# Mutations across the interface between a 67-residue minibinder and a four helix bundle protein

The target was a four helix bundle protein from a Chloroflexota bacterium; the sequence shown may be one domain of it.

Target sequence: MSDYRNLKVWYQTLDFVARVYEITSEFPAREQYGLTSQIRRAATSIALNIAEGATSGYNSEYARFLRIAIRSANEVSAGFEIAKRLKFCSSEDAQSQINAADHIAAMLQALIKSLGKVSENQELYDATSFPQEHLEIIDE

Starting binder sequence: MLRESHKKFFDHLDKKELRAMIEHLDKMIERYAASKGSPFFKSDEDREEDLEYLRDLKEYAIKRLNQ

The predicted pose of the binder on its target:
Amino acid sequence: MSDYRNLKVWYQTLDFVARVYEITSEFPAREQYGLTSQIRRAATSIALNIAEGATSGYNSEYARFLRIAIRSANEVSAGFEIAKRLKFCSSEDAQSQINAADHIAAMLQALIKSLGKVSENQELYDATSFPQEHLEIIDE
Amino acid sequence: MLRESHKKFFDHLDKKELRAMIEHLDKMIERYAASKGSPFFKSDEDREEDLEYLRDLKEYAIKRLNQ
Repeated sequence: MSDYRNLKVWYQTLDFVARVYEITSEFPAREQYGLTSQIRRAATSIALNIAEGATSGYNSEYARFLRIAIRSANEVSAGFEIAKRLKFCSSEDAQSQINAADHIAAMLQALIKSLGKVSENQELYDATSFPQEHLEIIDE
Repeated sequence: MLRESHKKFFDHLDKKELRAMIEHLDKMIERYAASKGSPFFKSDEDREEDLEYLRDLKEYAIKRLNQ
């Protein structure tokens, strides 16, 4: 699978995350460490996991990180459903972010399918062969 | 020229996230640089344009880390 397709999806995710921050800035200040923070972390996680997967060196690991990114996209969508119901921003803004998050999830699902078969990596469990040594710190 | 939305993405990252992203950008740049002549690119010009943009993103992220 070509690297330019990964880059296109990743750029679109960067655009999306920036919009999430703009729209969540409309949320009540009391949500700064609540729903606002939760949505923003989930959105950022999409971009970080796509990048980590794209640099993993294996399609099976790439697919694993893309599935994590999809879960994060679904979390953003669910968070804006909550924001919409609680009227933390306009219904139009919330719905636009729900639609955008769902679109990103769909693109990531298509990317997983385009990777072809996911190979077993039994002989590649040795981390020294694949220097991905800081992948865990992205989420923590 | 970097998109404003892409700069804003980096503006919102904390220092831990910036360091992680710079590491990923390094790996992307290395991979693209090593792929000269690869059929995954429409042309070598497209590959060079992506490389330039990735390097610009990395430079922006480093600037943000040092603030």

Every verdict on binding below is a prediction resting on a computed score for a modelled interface; the structures are modelled too, and nothing was measured.

## Binder helix 2 beside target Asp3

Trial 1 combined Leu13→Ala, Arg31→His and Tyr32→Lys in the starting design, the first reference. The variant was far less likely to bind, by the model, and the reference stayed. In the reference, binder Arg31 formed a salt bridge with target Asp3 and hydrogen-bonded to the backbone of target Ala54. His31 did neither and only grazed target Tyr125. Lys32 made its own salt bridge with Asp3, but gave up Tyr32's packing against target Leu7 and its hydrogen bonds to the backbone of target Asp3 and Tyr4. Ala13 lost a slight touch on target Thr44, and the whole binder shifted. A likely reason is that Lys32 replaced one charge contact but not the aromatic surface of Tyr32, though the three mutations cannot be separated.

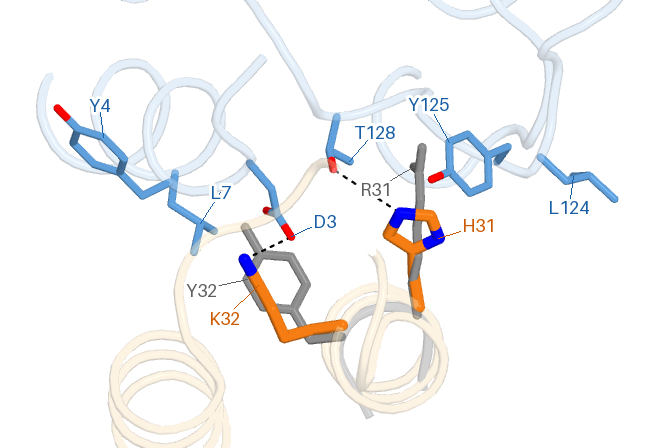
Close-up of Arg31→His and Tyr32→Lys, with the old binder laid onto the new pose, near target Asp3, Tyr4, Leu7 and Tyr125; the old side chains are gray, the new ones orange and the target's residues blue. In every panel, a dashed line is a polar contact in that particular model; the text follows the consensus of the predictions, so the two can differ.

Trial 2 paired His24→Ala with Arg31→Asn, again in the starting design. Computed binding fell sharply, and the reference was kept. Binder His24 had rested on target Ala51 and Glu52; Ala24 reached only Ala51. Asn31 lost both the salt bridge with target Asp3 and the hydrogen bond to the backbone of Ala54, leaving a faint touch on target Met1, and the pose moved. Asparagine carries no charge, so it could not have replaced arginine's pairing with Asp3, which probably contributed.

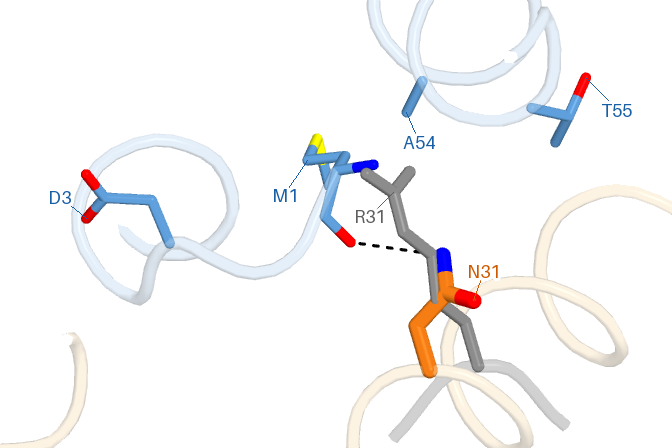
Close-up of Arg31→Asn near target Met1, Asp3, Ala54 and Thr55.

## Position 24 with partners on the other helices

Trial 3 brought together Arg3→Lys, His24→Tyr and Leu57→Ile. The variant ranked about level with the reference, which was retained. Lys3 kept the salt bridge with target Asp15. Tyr24 spread over target Trp10, Ala51, Ala54 and Thr55, giving up Glu52. On helix 3, Ile57 touched Trp10 more lightly than Leu57 had. Binder Phe10 moved onto Trp10, while Met28 left Ala51. The even result may reflect aromatic contact gained by Tyr24 and offset elsewhere.

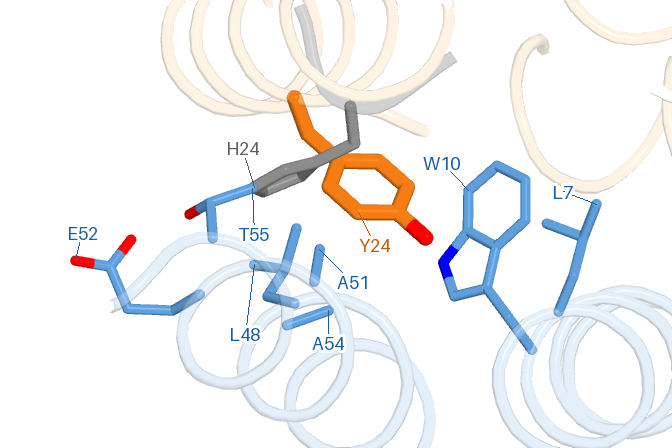
Close-up of His24→Tyr near target Trp10, Ala51, Glu52, Ala54 and Thr55.

In trial 4, Lys8→Ala, Phe10→Arg and His24→Tyr were made together. The model ranked this variant far lower, so the starting design remained the reference. No reliable placement of the binder was obtained, so its new contacts cannot be read. In the reference, binder Lys8 formed a salt bridge with target Glu22, and Phe10 lay close to target Leu14. Alanine has no charge to offer Glu22, a plausible part of the loss. His24→Tyr had been tolerated in trial 3, which draws suspicion toward the two helix 1 mutations without proving it.

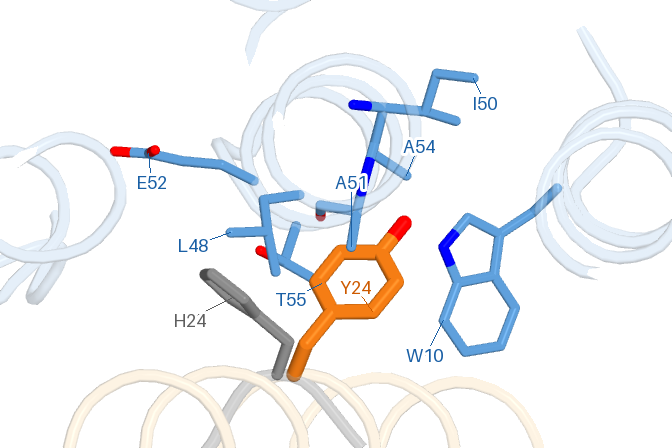
Close-up of His24→Tyr, with the variant laid onto the earlier design's pose, near target Trp10, Ala51, Glu52 and Thr55.

## The start of helix 2 and the loop before helix 3

Trial 5 joined Glu17→Gln, at the start of helix 2, to Phe40→Ala, in the loop. This pair was predicted to strengthen binding and became the new reference. Glu17 had only skimmed target Thr44 and Leu48, whereas Gln17 settled against Leu48. Phe40 had made slight contact with target Tyr4; Ala40 lightly touched Met1, Ser2, Asp3 and Tyr4. Removing a charge beside the apolar Leu48 may have helped, but the trial does not divide the gain between the two positions.

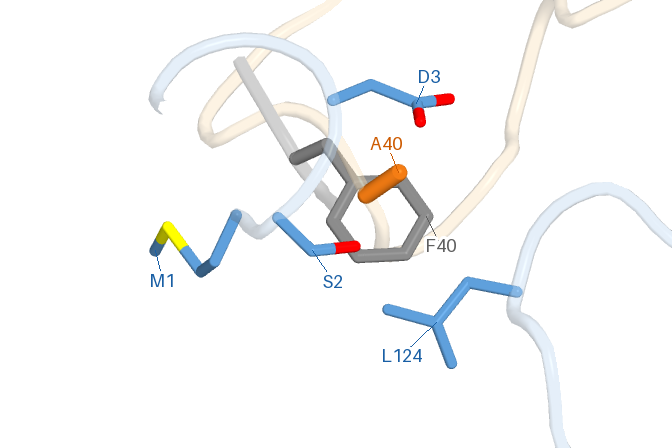
Close-up of Phe40→Ala near target Met1, Ser2 and Asp3.

Trial 6 tested His24→Ala plus Arg31→Ile on this new reference. Binding was predicted to weaken greatly, and neither mutation was carried forward. His24 now hydrogen-bonded to target Glu52 and Thr55 as well as resting on Ala51 and Glu52; Ala24 retained only Ala51. Ile31 brushed target Met1 and Ala54 but lost the salt bridge with Asp3, and binder Tyr32 lost its hydrogen bond to the Asp3 backbone. An uncharged isoleucine cannot pair with Asp3, which fits the earlier results at position 31, although His24→Ala was present here too.

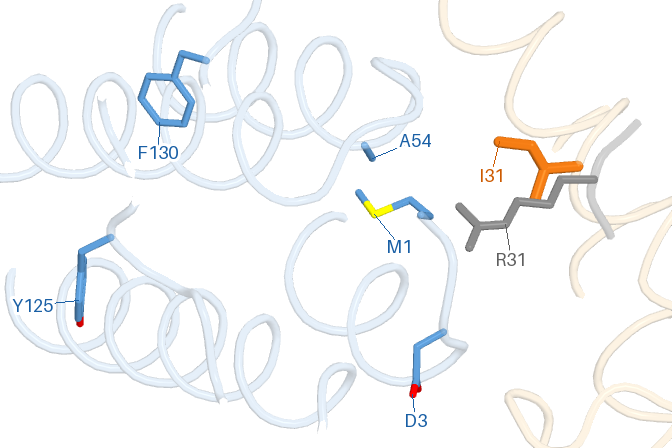
Close-up of Arg31→Ile near target Met1, Asp3, Ala54 and Tyr125.

Trial 7 introduced His12→Ile, Met21→Val and Lys42→Pro. The combination was more likely to bind, by the model, and it replaced the reference. Ile12 kept its place against target Tyr21. Val21 held on to target Trp10 but no longer reached Leu48 or Ala51. In the loop, Lys42 had made no lasting contact, while Pro42 lay against target Met1 and Tyr4. Nearby, the binder backbone at Pro39 and Ala40 hydrogen-bonded with the backbone of Met1 and Tyr4 respectively, and Phe41 rested on Tyr4. Proline's apolar, restricted shape may have suited this loop, but the gain belongs to the set of three.

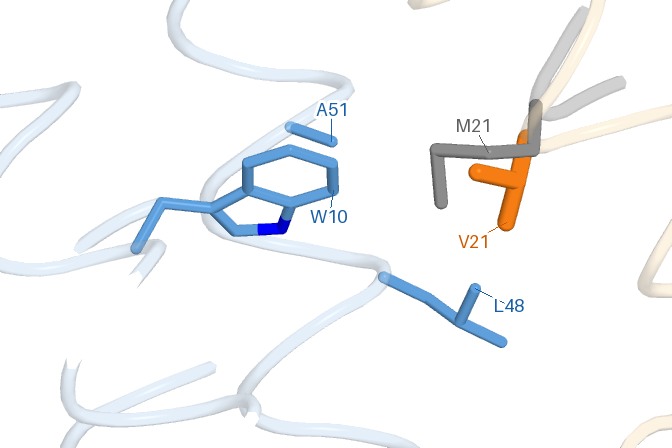
Close-up of Met21→Val near target Trp10, Leu48 and Ala51.

## Helix 3, the loop and the middle of helix 2

Trial 8 put Ala20→Ile, Asp46→Asn and Asp50→Asn into the new reference. The variant ranked lower and was set aside. Asn50 kept its contact with target Leu7 and a hydrogen bond to Tyr11, but lost Asp50's salt bridge with target Lys8. Asn46 stayed near Tyr4, much as Asp46 had. Ile20 grazed Leu48, Ala51 and Glu52, where Ala20 had made no lasting contact. Around it, binder His24 exchanged Glu52 for Trp10, and Leu25 came away from Trp10. The missing charge at position 50 is one probable cause, with Ile20 another candidate.

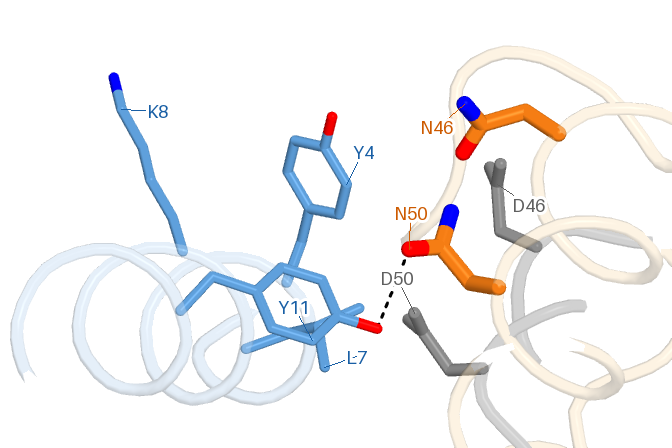
Close-up of Asp50→Asn and Asp46→Asn near target Tyr4, Leu7, Lys8 and Tyr11.

Trial 9 consisted of Phe10→Leu and Pro42→Gln. Computed binding dropped by a large margin, leaving the reference in place. Leu10 lost Phe10's light touch on target Trp10. Gln42 made no lasting contact, whereas Pro42 had rested on target Met1 and Tyr4. The backbone hydrogen bonds from binder Pro39 and Ala40 to Met1 disappeared as well, and Met28 left Ala51. Glutamine is polar and flexible, so it was perhaps a poor substitute for proline here; the share due to Phe10→Leu is unknown.

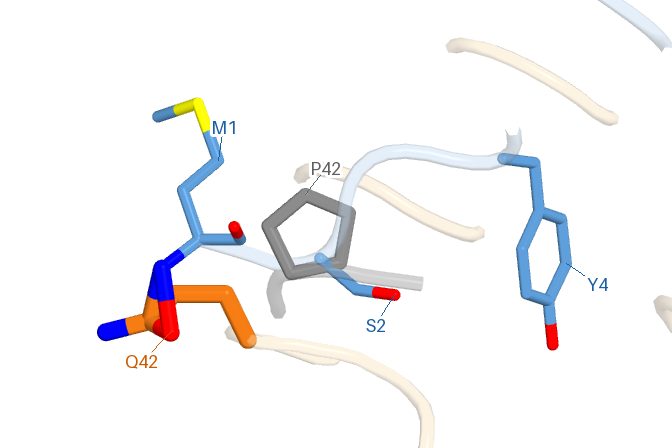
Close-up of Pro42→Gln near target Met1, Ser2 and Tyr4.

Trial 10 carried Ala20→Ile and Met28→Phe. The model placed it below the reference, which did not change. Ile20 found no lasting partner. Phe28 left target Ala51 for Asp3, Leu7 and Ala54, so it did gain surface contact. Yet binder Pro39 and Ala40 lost their backbone hydrogen bonds with target Met1, and Ala40 came off Asp3. The larger aromatic ring may have disturbed the neighboring loop, but Ile20 could also have contributed.

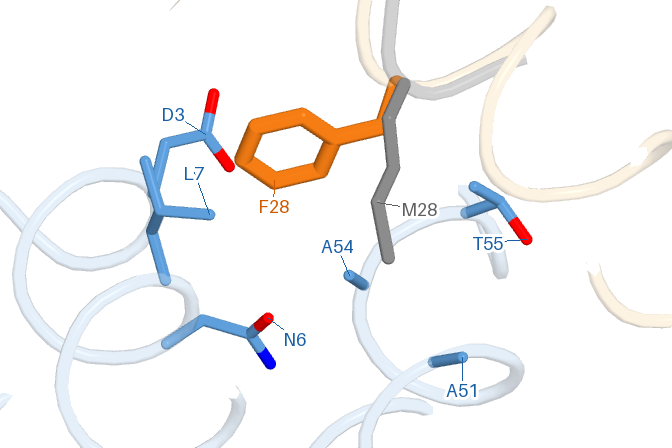
Close-up of Met28→Phe near target Asp3, Leu7, Ala51, Ala54 and Thr55.

Trial 11 coupled Met1→Gly, at the binder's first residue, with Ala20→Ile. The pair was less likely to bind, by the model, and was not adopted. Neither Met1 nor Gly1 of the binder held any lasting contact. Ile20 skimmed target Leu48, Ala51 and Glu52, and the pose shifted: His24 turned from Glu52 to Trp10, Leu25 lost Trp10 and Met28 lost Ala51. Isoleucine is bulkier than alanine, and that extra size may have pushed helix 2 out of its preferred setting.

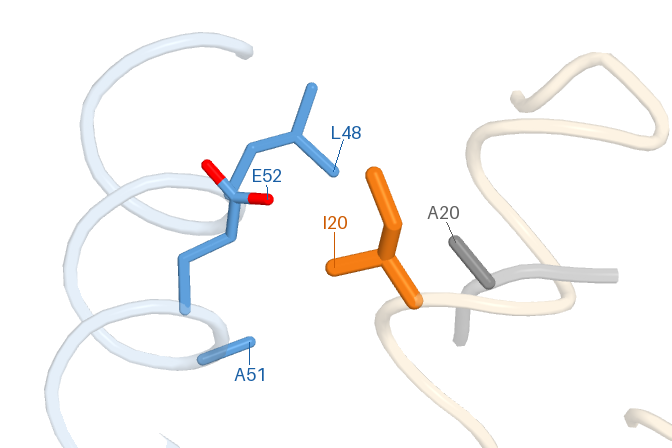
Close-up of Ala20→Ile near target Leu48, Ala51 and Glu52.

## Position 28 and its neighbors

Trial 12 changed Met28→Ile and Phe41→Leu. A large fall in predicted binding followed, and the reference stood. Ile28 rested on target Ala54 instead of Ala51. Phe41 had covered target Asp3, Tyr4 and Leu7, but Leu41 merely grazed Met1. The backbone hydrogen bonds of Pro39 with Met1 and of Ala40 with Tyr4 were also lost, despite a new one from Arg31 to the backbone of target Ser56. Leucine lacks phenylalanine's aromatic ring, which may explain the lost coverage, though position 28 changed too.

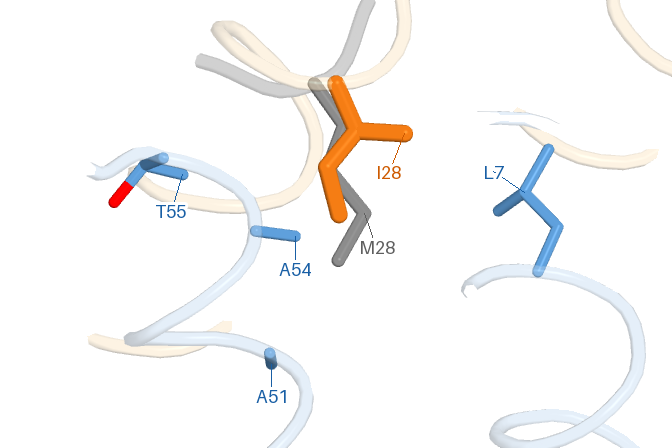
Close-up of Met28→Ile near target Leu7, Ala51, Ala54 and Thr55.

Trial 13 assembled Leu25→Ile, Met28→Phe and Asp50→Asn. This variant ranked lower than the reference and was not kept. Ile25 maintained contact with target Trp10. Phe28 this time lay against Trp10, Ala54 and Thr55. Asn50 remained on Leu7 but lost both the salt bridge with target Lys8 and the hydrogen bond to Tyr11. Binder Pro39 and Ala40 again lost their backbone hydrogen bonds with Met1. The loss of negative charge opposite Lys8 offers a reasonable explanation, without excluding Phe28.

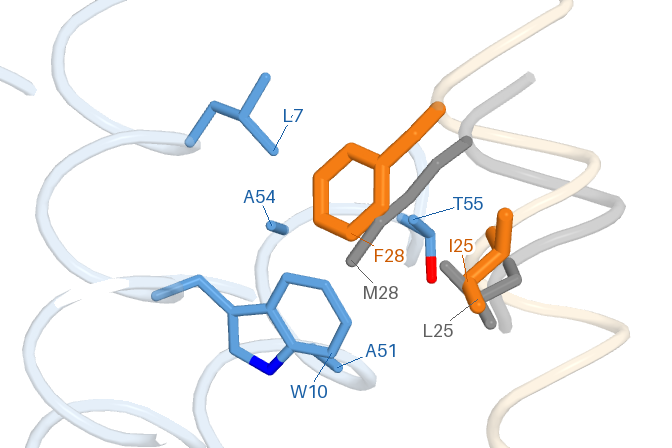
Close-up of Met28→Phe and Leu25→Ile near target Trp10, Ala51, Ala54 and Thr55.

## The loop, the Lys8 edge and position 24

Trial 14 comprised His24→Pro, Ala40→Leu and Pro42→Ser. The model predicted much weaker binding, and the reference was unchanged. Pro24 touched target Ala51 and Thr55 but not Glu52. Leu40 only brushed Ser2 and Tyr4, losing Ala40's backbone hydrogen bonds with Met1 and Tyr4. Ser42 made no lasting contact where Pro42 had covered Met1 and Tyr4. Small, polar serine offers little apolar surface, a possible reason for the loosened loop, but proline within helix 2 is also a suspect.

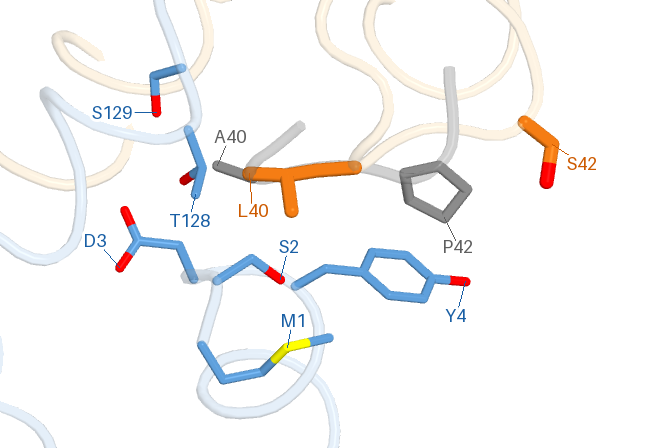
Close-up of Ala40→Leu and Pro42→Ser near target Met1, Ser2, Asp3 and Tyr4.

Trial 15 linked Lys8→Met with Tyr53→Leu. It was far less likely to bind, by the model, so the reference held. Met8 kept Lys8's contact with target Ala18 and added Tyr21, while Leu53 still lay against target Tyr11. These local contacts do not account for so large a drop. Farther away, Met28 lost Ala51 and Pro39 lost its backbone hydrogen bond with Met1. Losing a positive charge near the acidic Glu22 may have mattered, although the reference no longer showed a salt bridge there.

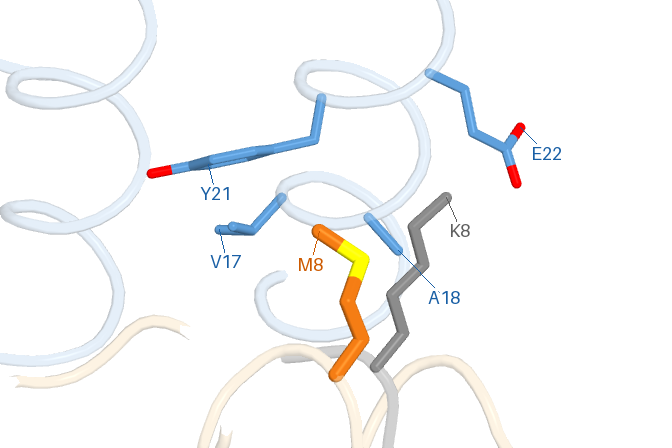
Close-up of Lys8→Met near target Val17, Ala18, Tyr21 and Glu22.

Trial 16 applied Gln17→Glu and His24→Leu. Predicted binding was essentially unchanged, and the reference was retained. Glu17 grazed target Thr44 but not Leu48. Leu24 kept His24's contacts with Ala51 and Glu52. Binder Val21 left Trp10 as Met28 moved onto it, and Arg31 gained a hydrogen bond to the backbone of Ser56. Leucine's apolar bulk probably sufficed to cover Ala51.

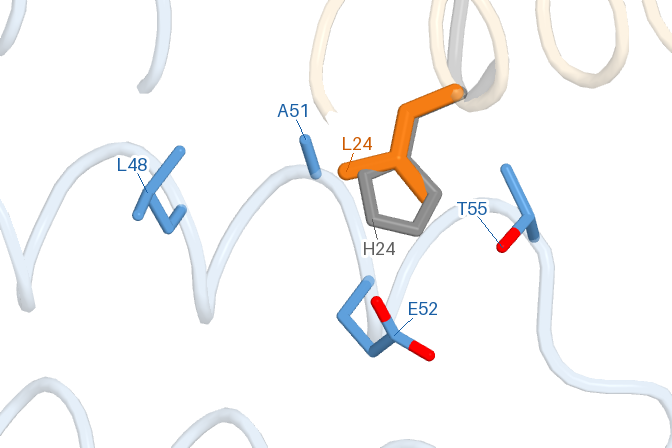
Close-up of His24→Leu near target Leu48, Ala51, Glu52 and Thr55.

The best-ranked design was therefore the one from trial 7, carrying His12→Ile, Glu17→Gln, Met21→Val, Phe40→Ala and Lys42→Pro. It was predicted to bind better than the starting design.

Final binder sequence: MLRESHKKFFDILDKKQLRAVIEHLDKMIERYAASKGSPAFPSDEDREEDLEYLRDLKEYAIKRLNQ

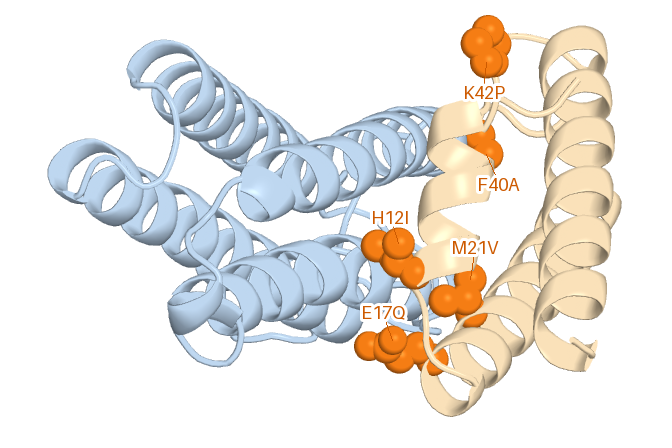
The whole final complex, with the target pale blue, the binder pale orange and the side chains that differ from the start shown as orange spheres.

## What this target wants from a binder

The predictions favor a positive charge at binder position 31, opposite target Asp3: histidine, asparagine and isoleucine all accompanied large losses, though never alone. Position 3 needs a positive charge for Asp15, and lysine appeared to serve as well as arginine. Lysine is also the safer choice at position 8, where alanine and methionine both came with large drops. At position 50, aspartate can pair with target Lys8; asparagine featured in two weaker variants.

Around target Trp10 and Ala51, helix 2 favors a fitted apolar surface. Alanine at position 20 and methionine at 28 are best left alone, since isoleucine at 20 and either phenylalanine or isoleucine at 28 appeared only in lower-ranked sets. Position 24 is more forgiving: tyrosine and leucine each featured in a variant that held level, whereas alanine and proline occurred only in much weaker ones.

In the loop, the predictions favor alanine at 40, phenylalanine at 41 and proline at 42, which together cover target Met1, Asp3, Tyr4 and Leu7. Polar replacements at 42 are best avoided. Glutamine at 17 is less certain, because restoring glutamate alongside His24→Leu cost nothing noticeable. Most mutations were tested in company, so these preferences remain provisional until each is tried alone.